# Fitting a minibinder to an OmpR/PhoB-type domain

This site, on a bacterial OmpR/PhoB-type domain-containing protein, mixes aromatic and aliphatic side chains with polar groups on helices and loops. A binder must cover the greasy parts while replacing the hydrogen bonds to water that the polar parts give up. All structures and outcomes here come from computation, not measurement.

Target sequence: MQGETVFRSGSLEVNFPSHVVKVNGCEIHLTATEYAILKLLIKHVGKVVTQRQILKEVWGPNAVEQTQYLRVYLGQLRKKIEPSDSPQKLIITEPRVGYRLLMVEP

Starting minibinder, 63 residues: QNEIYDVIEELYMIAYIIIIKLANGGGGDDDDDDDGSYYYTIRFAIKEFMDLLKKLIKLLKQQ

Backbone model:
């Protein structure tokens, strides 16, 4: 019971049992790594998740200083869930701290 | 969902990380918080690349 079976924020919808991710009602594909990052941000929606926490949870304790690696993956994730035809920002970078997923009304 | 395409996508992303790190840090500048950051990041990325490449080979053999 880590929240509901479906998460929604703005145009983003994530169905956890099925691993289906939709943006504006259209299914999009995330790689396993991208999905893991998104799921962690959803778990802490509205709160900053530090770079170290994301790196540790997704790639393990030996990765905690690989901030450029994380930045590239976050860039791709944003590209997929915040397409140019959607004005809605969902992931906010908190400089030198981490990332935060917004809870946005539809 | 095509696992082969997923692995290929992540291989491209890791190659991109290696290229930008080499392009930006090839001179060994002291602008990082850790002098080993350049070297350590490339080592980490190569390990991840090799692990994904092994997975790709396995997937291709299953066809």
């Amino acid at each position: 019971m880590q929240g509901e079976t479906v998460f929604r924020s703005g145009s983003l919808e994530v169905n956890f049992p099925s691993h289906v991710v939709k943006v504006n009602g259209c299914e999009i594909h995330l790689t396993a790594t991208e999905y893991a990052i998104l799921k962690l941000l959803i778990k802490h929606v509205g709160k900053v998740v530090t770079q170290r926490q994301i790196l540790k949870e997704v790639w393990g304790p030996n990765a905690v200083e690989q901030t450029q690696y994380l930045r590239v993956y976050l860039g791709q994730l944003r590209k997929k869930i915040e397409p140019s035809d959607s004005p809605q920002k969902l992931i906010i970078t908190e400089p030198r701290v981490g990332y935060r997923l917004l809870m946005v009304e539809p | 969902q095509n696992e082969i395409y997923d692995v290929i996508e992540e291989l491209y992303m890791i190659a991109y990380i290696i290229i930008i790190k080499l392009a930006n840090g090839g001179g060994g500048d002291d602008d990082d918080d850790d002098d080993g950051s350049y070297y350590y990041t490339i080592r980490f990325a190569i390990k991840e690349f090799m692990d994904l490449l092994k997975k790709l080979i396995k997937l291709l053999k299953q066809q």

Substitutions are always in the binder. Each variant is compared with the baseline, the best design so far.

## 1. I17K + K21W

If I17K + K21W were made, binding would probably stay about the same. In binder helix 1, Lys17 keeps isoleucine's contact with target Val72 but loses Tyr69. Trp21 covers both, plus Gln68, which lysine only grazed. The new ring may offset losses at position 17 and elsewhere. The baseline stands.

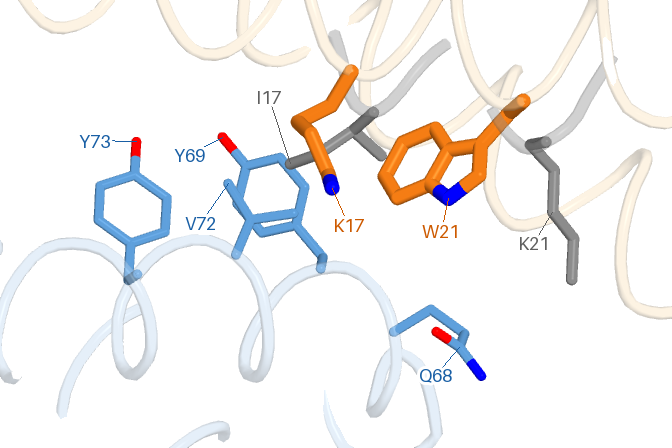
I17K + K21W beside target Gln68, Tyr69, Val72 and Tyr73, with old side chains gray, new ones orange and target residues blue. The close-ups each come from a single predicted structure, whose polar contacts are dashed; the text counts only contacts that most of the models share.

## 2. E10K + I17S

Under E10K + I17S, predicted affinity falls, and no reliable pose emerges. In helix 1, binder Glu10 had hydrogen-bonded to target Thr31, Thr33 and Tyr73, while Ile17 covered Tyr69 and Val72. Lysine cannot accept those bonds and serine offers little nonpolar surface, so either could be responsible.

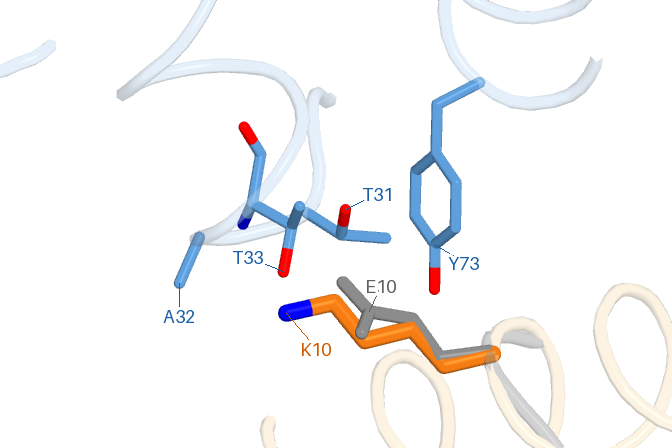
E10K, overlaid on the earlier pose, near target Thr31, Ala32, Thr33 and Tyr73.

## 3. N2R + E48R

N2R + E48R, placed in the baseline, shifts predicted binding favorably. Binder position 2 makes no lasting contact either way. In helix 2, Glu48 rested on target Tyr69; Arg48 also hydrogen-bonds to it and reaches Trp59, plausibly because its long, flat-ended side chain suits aromatic rings.

The pose shifts too, and binder Glu9 exchanges a salt bridge to target Lys80, and proximity to like-charged Glu34, for a hydrogen bond to His29. Neither substitution is tested alone, and both enter the baseline.

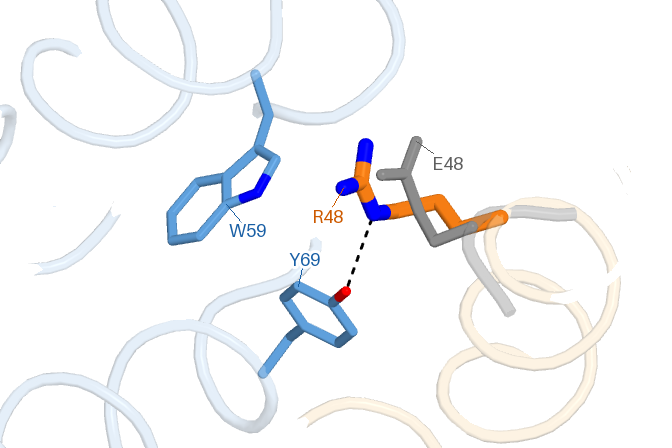
E48R beside target Trp59 and Tyr69.

## 4. M13V + A45Y

The prediction for M13V + A45Y is weaker binding. Binder Met13, in helix 1, lay against target Val72, Tyr73 and Gln76, and Ala45, in helix 2, against Tyr69. One side chain shortens while the other grows, and without a dependable pose their effects cannot be separated.

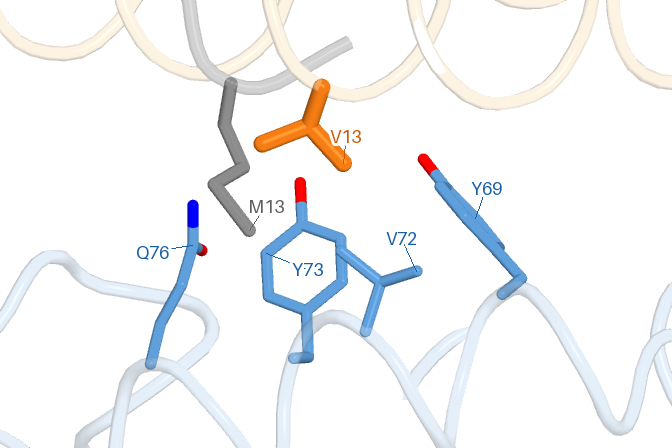
M13V near target Tyr69, Val72, Tyr73 and Gln76.

## 5. A45Y + L52H

For A45Y + L52H, computed binding is much weaker than the baseline's, and the pose is uncertain. Tyrosine may be too large for the space binder Ala45 occupies against target Tyr69. Leu52 has no stable target contact, but a polar histidine there could disturb the binder's own helix 2.

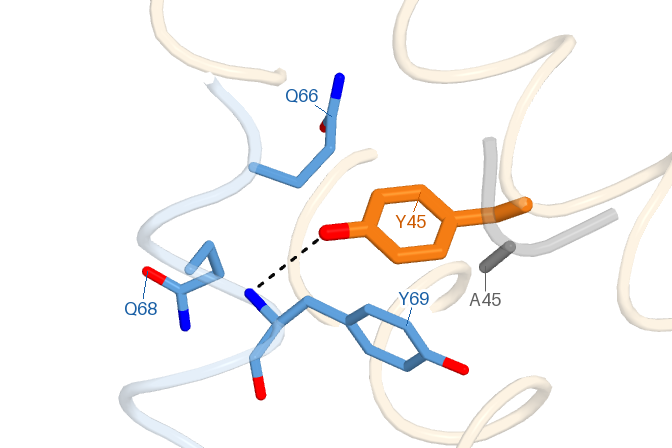
A45Y near target Gln66, Gln68 and Tyr69.

## 6. E10K + R48K

If E10K + R48K were made, binding would probably suffer badly. The model finds no convincing pose. Binder Glu10 had hydrogen-bonded to target Thr33 and Tyr73, and Arg48 lay on Trp59 and Tyr69. Lysine reverses the charge at 10 and keeps the charge at 48 without the flat guanidinium group; either change could matter.

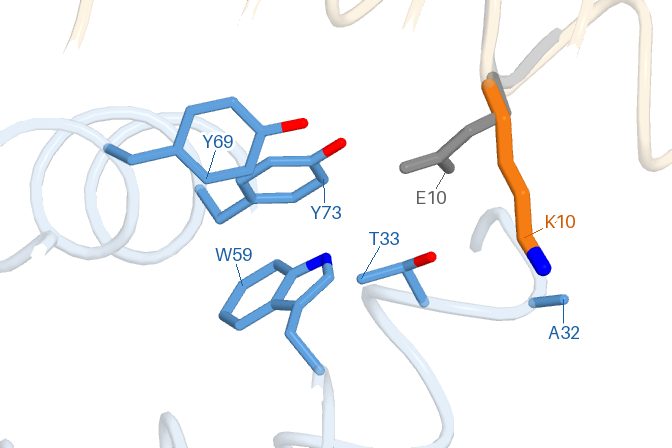
E10K, overlaid on the earlier pose, with target Ala32, Thr33, Trp59, Tyr69 and Tyr73.

## 7. I14P + T41S

Under I14P + T41S, modelled affinity rises. Binder Pro14, like isoleucine, only brushes target Tyr69 and Tyr73. In the loop, Thr41 rested on Tyr69, whereas Ser41 just skims it, Gln66 and Gln68.

These contacts do not explain the gain, and proline usually strains a helix. A small adjustment of helix 1 may help, since binder Glu10 trades its hydrogen bond to target Tyr73 for bonds to the backbone of Ala32 and Thr33. Both substitutions carry forward.

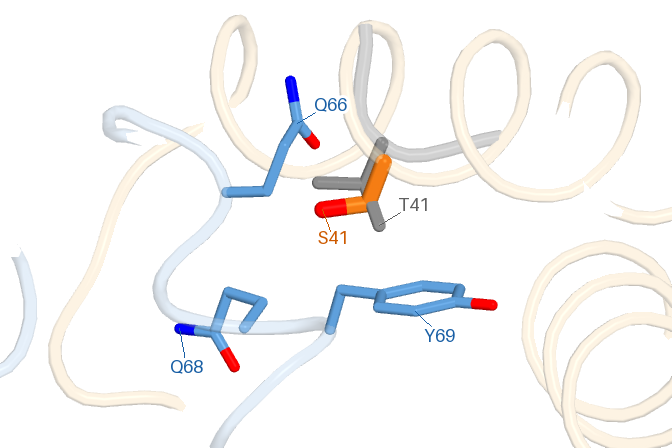
T41S near target Gln66, Gln68 and Tyr69.

## 8. I17L

Introducing I17L strengthens predicted binding greatly. Binder Leu17 keeps isoleucine's contacts with target Tyr69 and Val72 and drops Tyr73. The new contacts arise in the binder's loop, where Ser37 makes a backbone hydrogen bond to target Thr67 and touches Arg96, and Tyr38 settles on Thr67. Leucine branches farther from the backbone, which may seat the helix so that the loop can engage. This becomes the baseline.

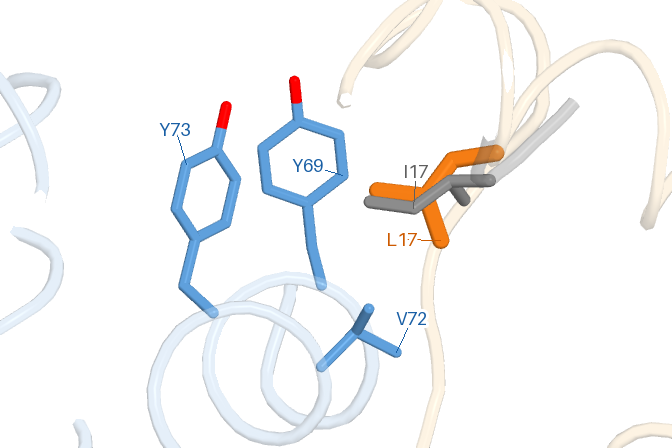
I17L beside target Tyr69, Val72 and Tyr73.

## 9. E10S + Y40K

The call for E10S + Y40K is a steep drop in predicted binding, with no trustworthy pose. Binder Glu10 had hydrogen-bonded to target Ala32 and Thr33, and the loop's Tyr40 covered Gln66, Gln68 and Tyr69. Removing both carboxylate and ring may loosen two separate anchors.

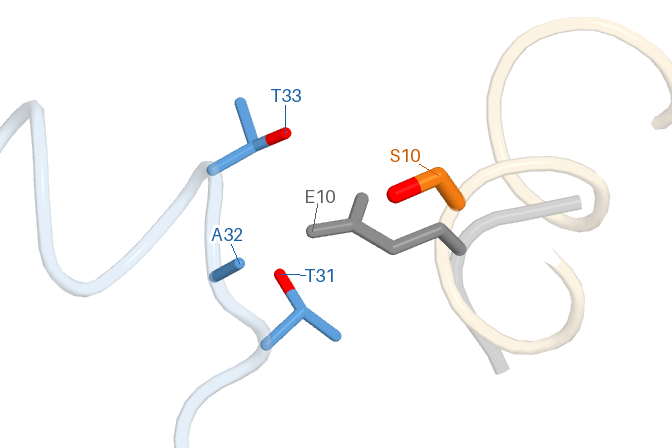
E10S near target Thr31, Ala32 and Thr33.

## 10. E10S

With E10S alone, computed binding is far below the baseline's. Binder Ser10 merely grazes target Thr31, and the bonds to Ala32 and Thr33 disappear. Glutamate probably caps the start of that target helix, where exposed backbone NH groups welcome a negative charge. Serine seems too short for this role, and lysine has the opposite charge.

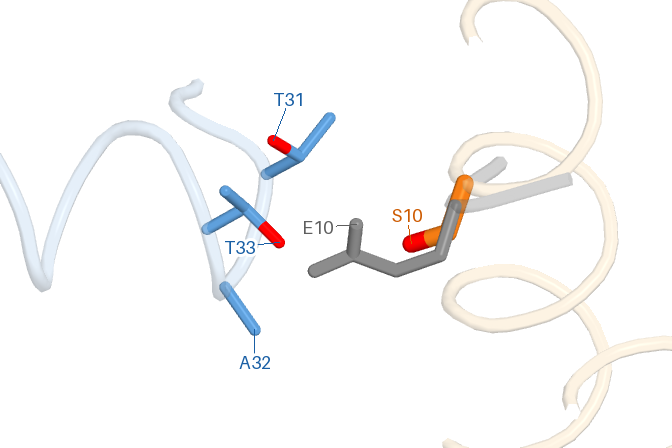
E10S beside target Thr31, Ala32 and Thr33.

## 11. M13V

If M13V were made by itself, binding would probably be severely compromised. Binder Val13 retains target Val72 and Tyr73 and adds Tyr69, but no longer reaches Gln76. Binder Glu10 loses its bond to target Ala32, and Glu9 leaves His29 for Lys80 and like-charged Glu34. Methionine's length and flexibility may keep helix 1 in register.

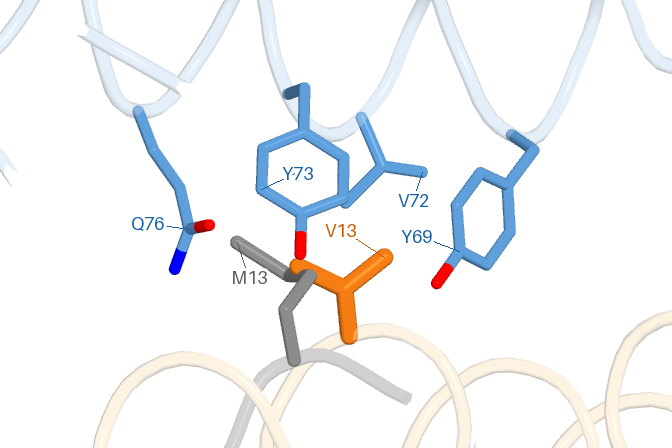
M13V beside target Tyr69, Val72, Tyr73 and Gln76.

## 12. A45H

Under A45H, expected affinity drops sharply, and no pose is dependable. Binder Ala45 had only a methyl group against target Tyr69. Together with the tyrosine variants, this suggests there is no room for a ring.

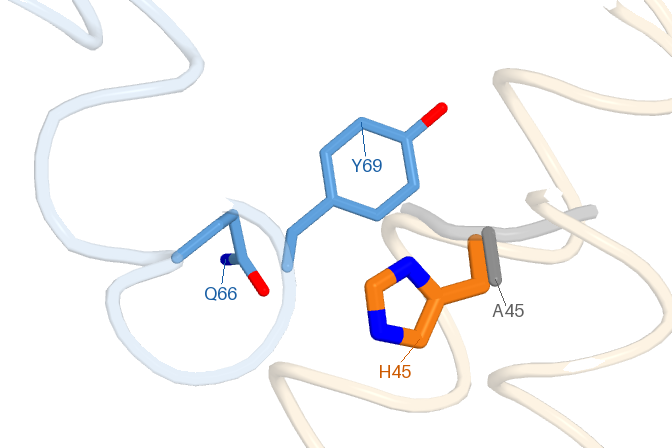
A45H near target Gln66 and Tyr69.

## 13. L17A + Y40H

Placing L17A + Y40H in the baseline weakens predicted binding greatly. Binder Ala17 keeps target Tyr69 but loses Val72. His40 hydrogen-bonds to target Gln66 in place of tyrosine's broad coverage of Gln66, Gln68 and Tyr69. The pose shifts, and lost packing at either position could be the cause.

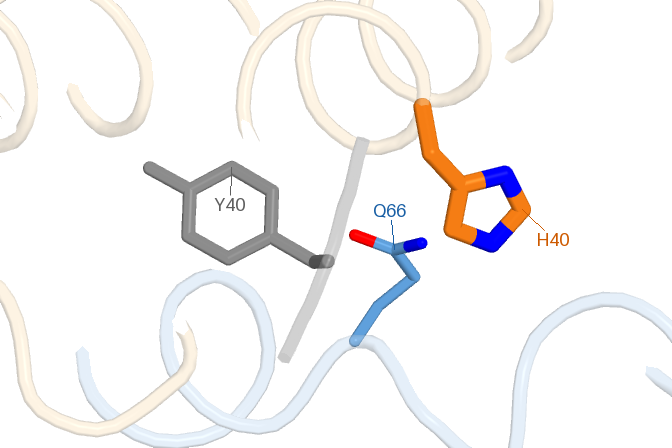
Y40H near target Gln66, with the old binder overlaid on the new pose.

## 14. M13V + Y40K

For M13V + Y40K, the prediction is much weaker binding. Binder Val13 again misses target Gln76, while Lys40 gives up tyrosine's packing and only brushes Glu65 and Gln66. The pose moves, and binder Ser37 loses its bond to target Thr67. M13V is very costly alone, so the lysine's share is unclear.

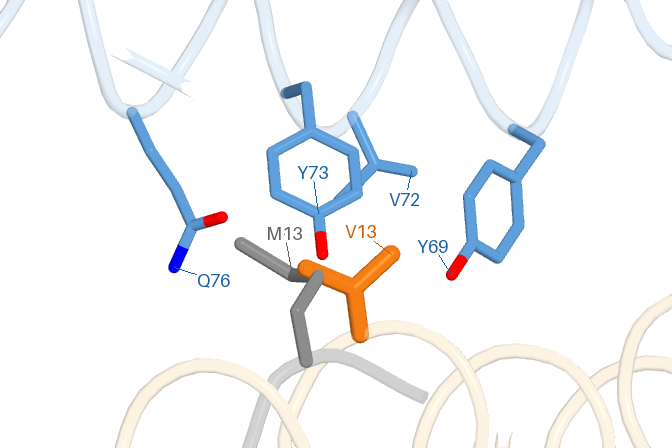
M13V with target Tyr69, Val72, Tyr73 and Gln76.

## 15. E10S + M13V

E10S + M13V leaves computed binding far weaker than the baseline's. Binder Ser10 loses the hydrogen bonds to target Ala32 and Thr33, and Val13 trades Gln76 for Tyr69. Each is harmful alone, and neither appears to rescue the other.

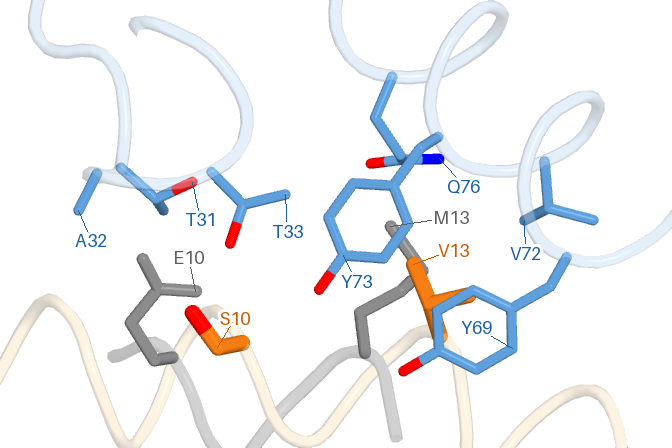
E10S + M13V with target Thr31, Ala32, Thr33, Tyr69, Val72, Tyr73 and Gln76.

## 16. M13V + D30E

If M13V + D30E were made, binding would probably fall a long way. Binder loop position 30 makes no lasting target contact with either acid. Val13 produces the same contact changes as it does alone, so it likely accounts for the loss.

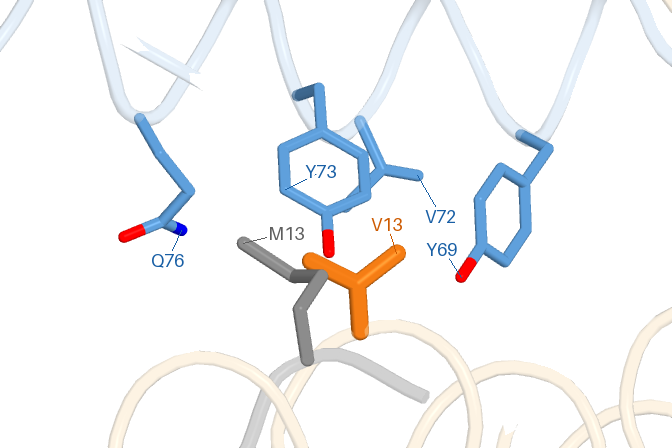
M13V near target Tyr69, Val72, Tyr73 and Gln76.

## What the predictions favor

The best design is variant 8, carrying N2R + I14P + I17L + T41S + E48R. Its interface is modelled with confidence, and its predicted binding is far stronger than the starting design's.

Final sequence: QREIYDVIEELYMPAYLIIIKLANGGGGDDDDDDDGSYYYSIRFAIKRFMDLLKKLIKLLKQQ

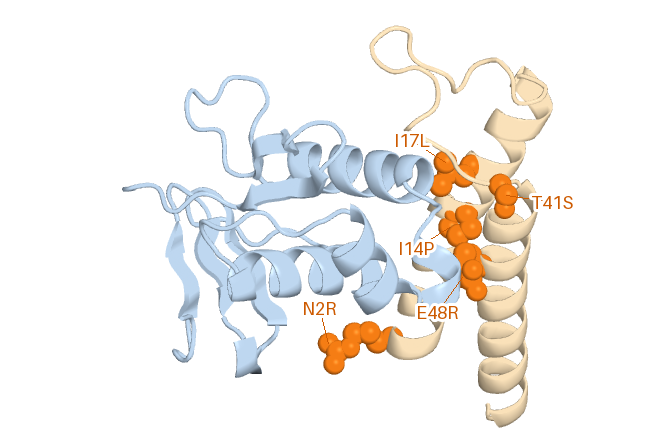
The final complex, with the target pale blue, the binder pale orange and substituted side chains as orange spheres.

In binder helix 1, the predictions favor glutamate at 10 to cap target Ala32 and Thr33, a long methionine at 13 to span Val72, Tyr73 and Gln76, and leucine at 17 against Tyr69 and Val72.

The binder's loop, from 37 to 41, supplies backbone hydrogen bonds to target Gln66, Thr67 and Gln68, with packing from its own Tyr38 and Tyr40. In helix 2, aromatic Phe44, small Ala45 and long Arg48 surround target Tyr69, and Phe44 and Arg48 also reach Trp59.

The clearest changes to avoid are shortening binder positions 10 or 13 and placing a ring at 45. Lysine at 10 or 48, a small residue at 17 and replacing Tyr40 also look unfavorable, although these appear only in combinations.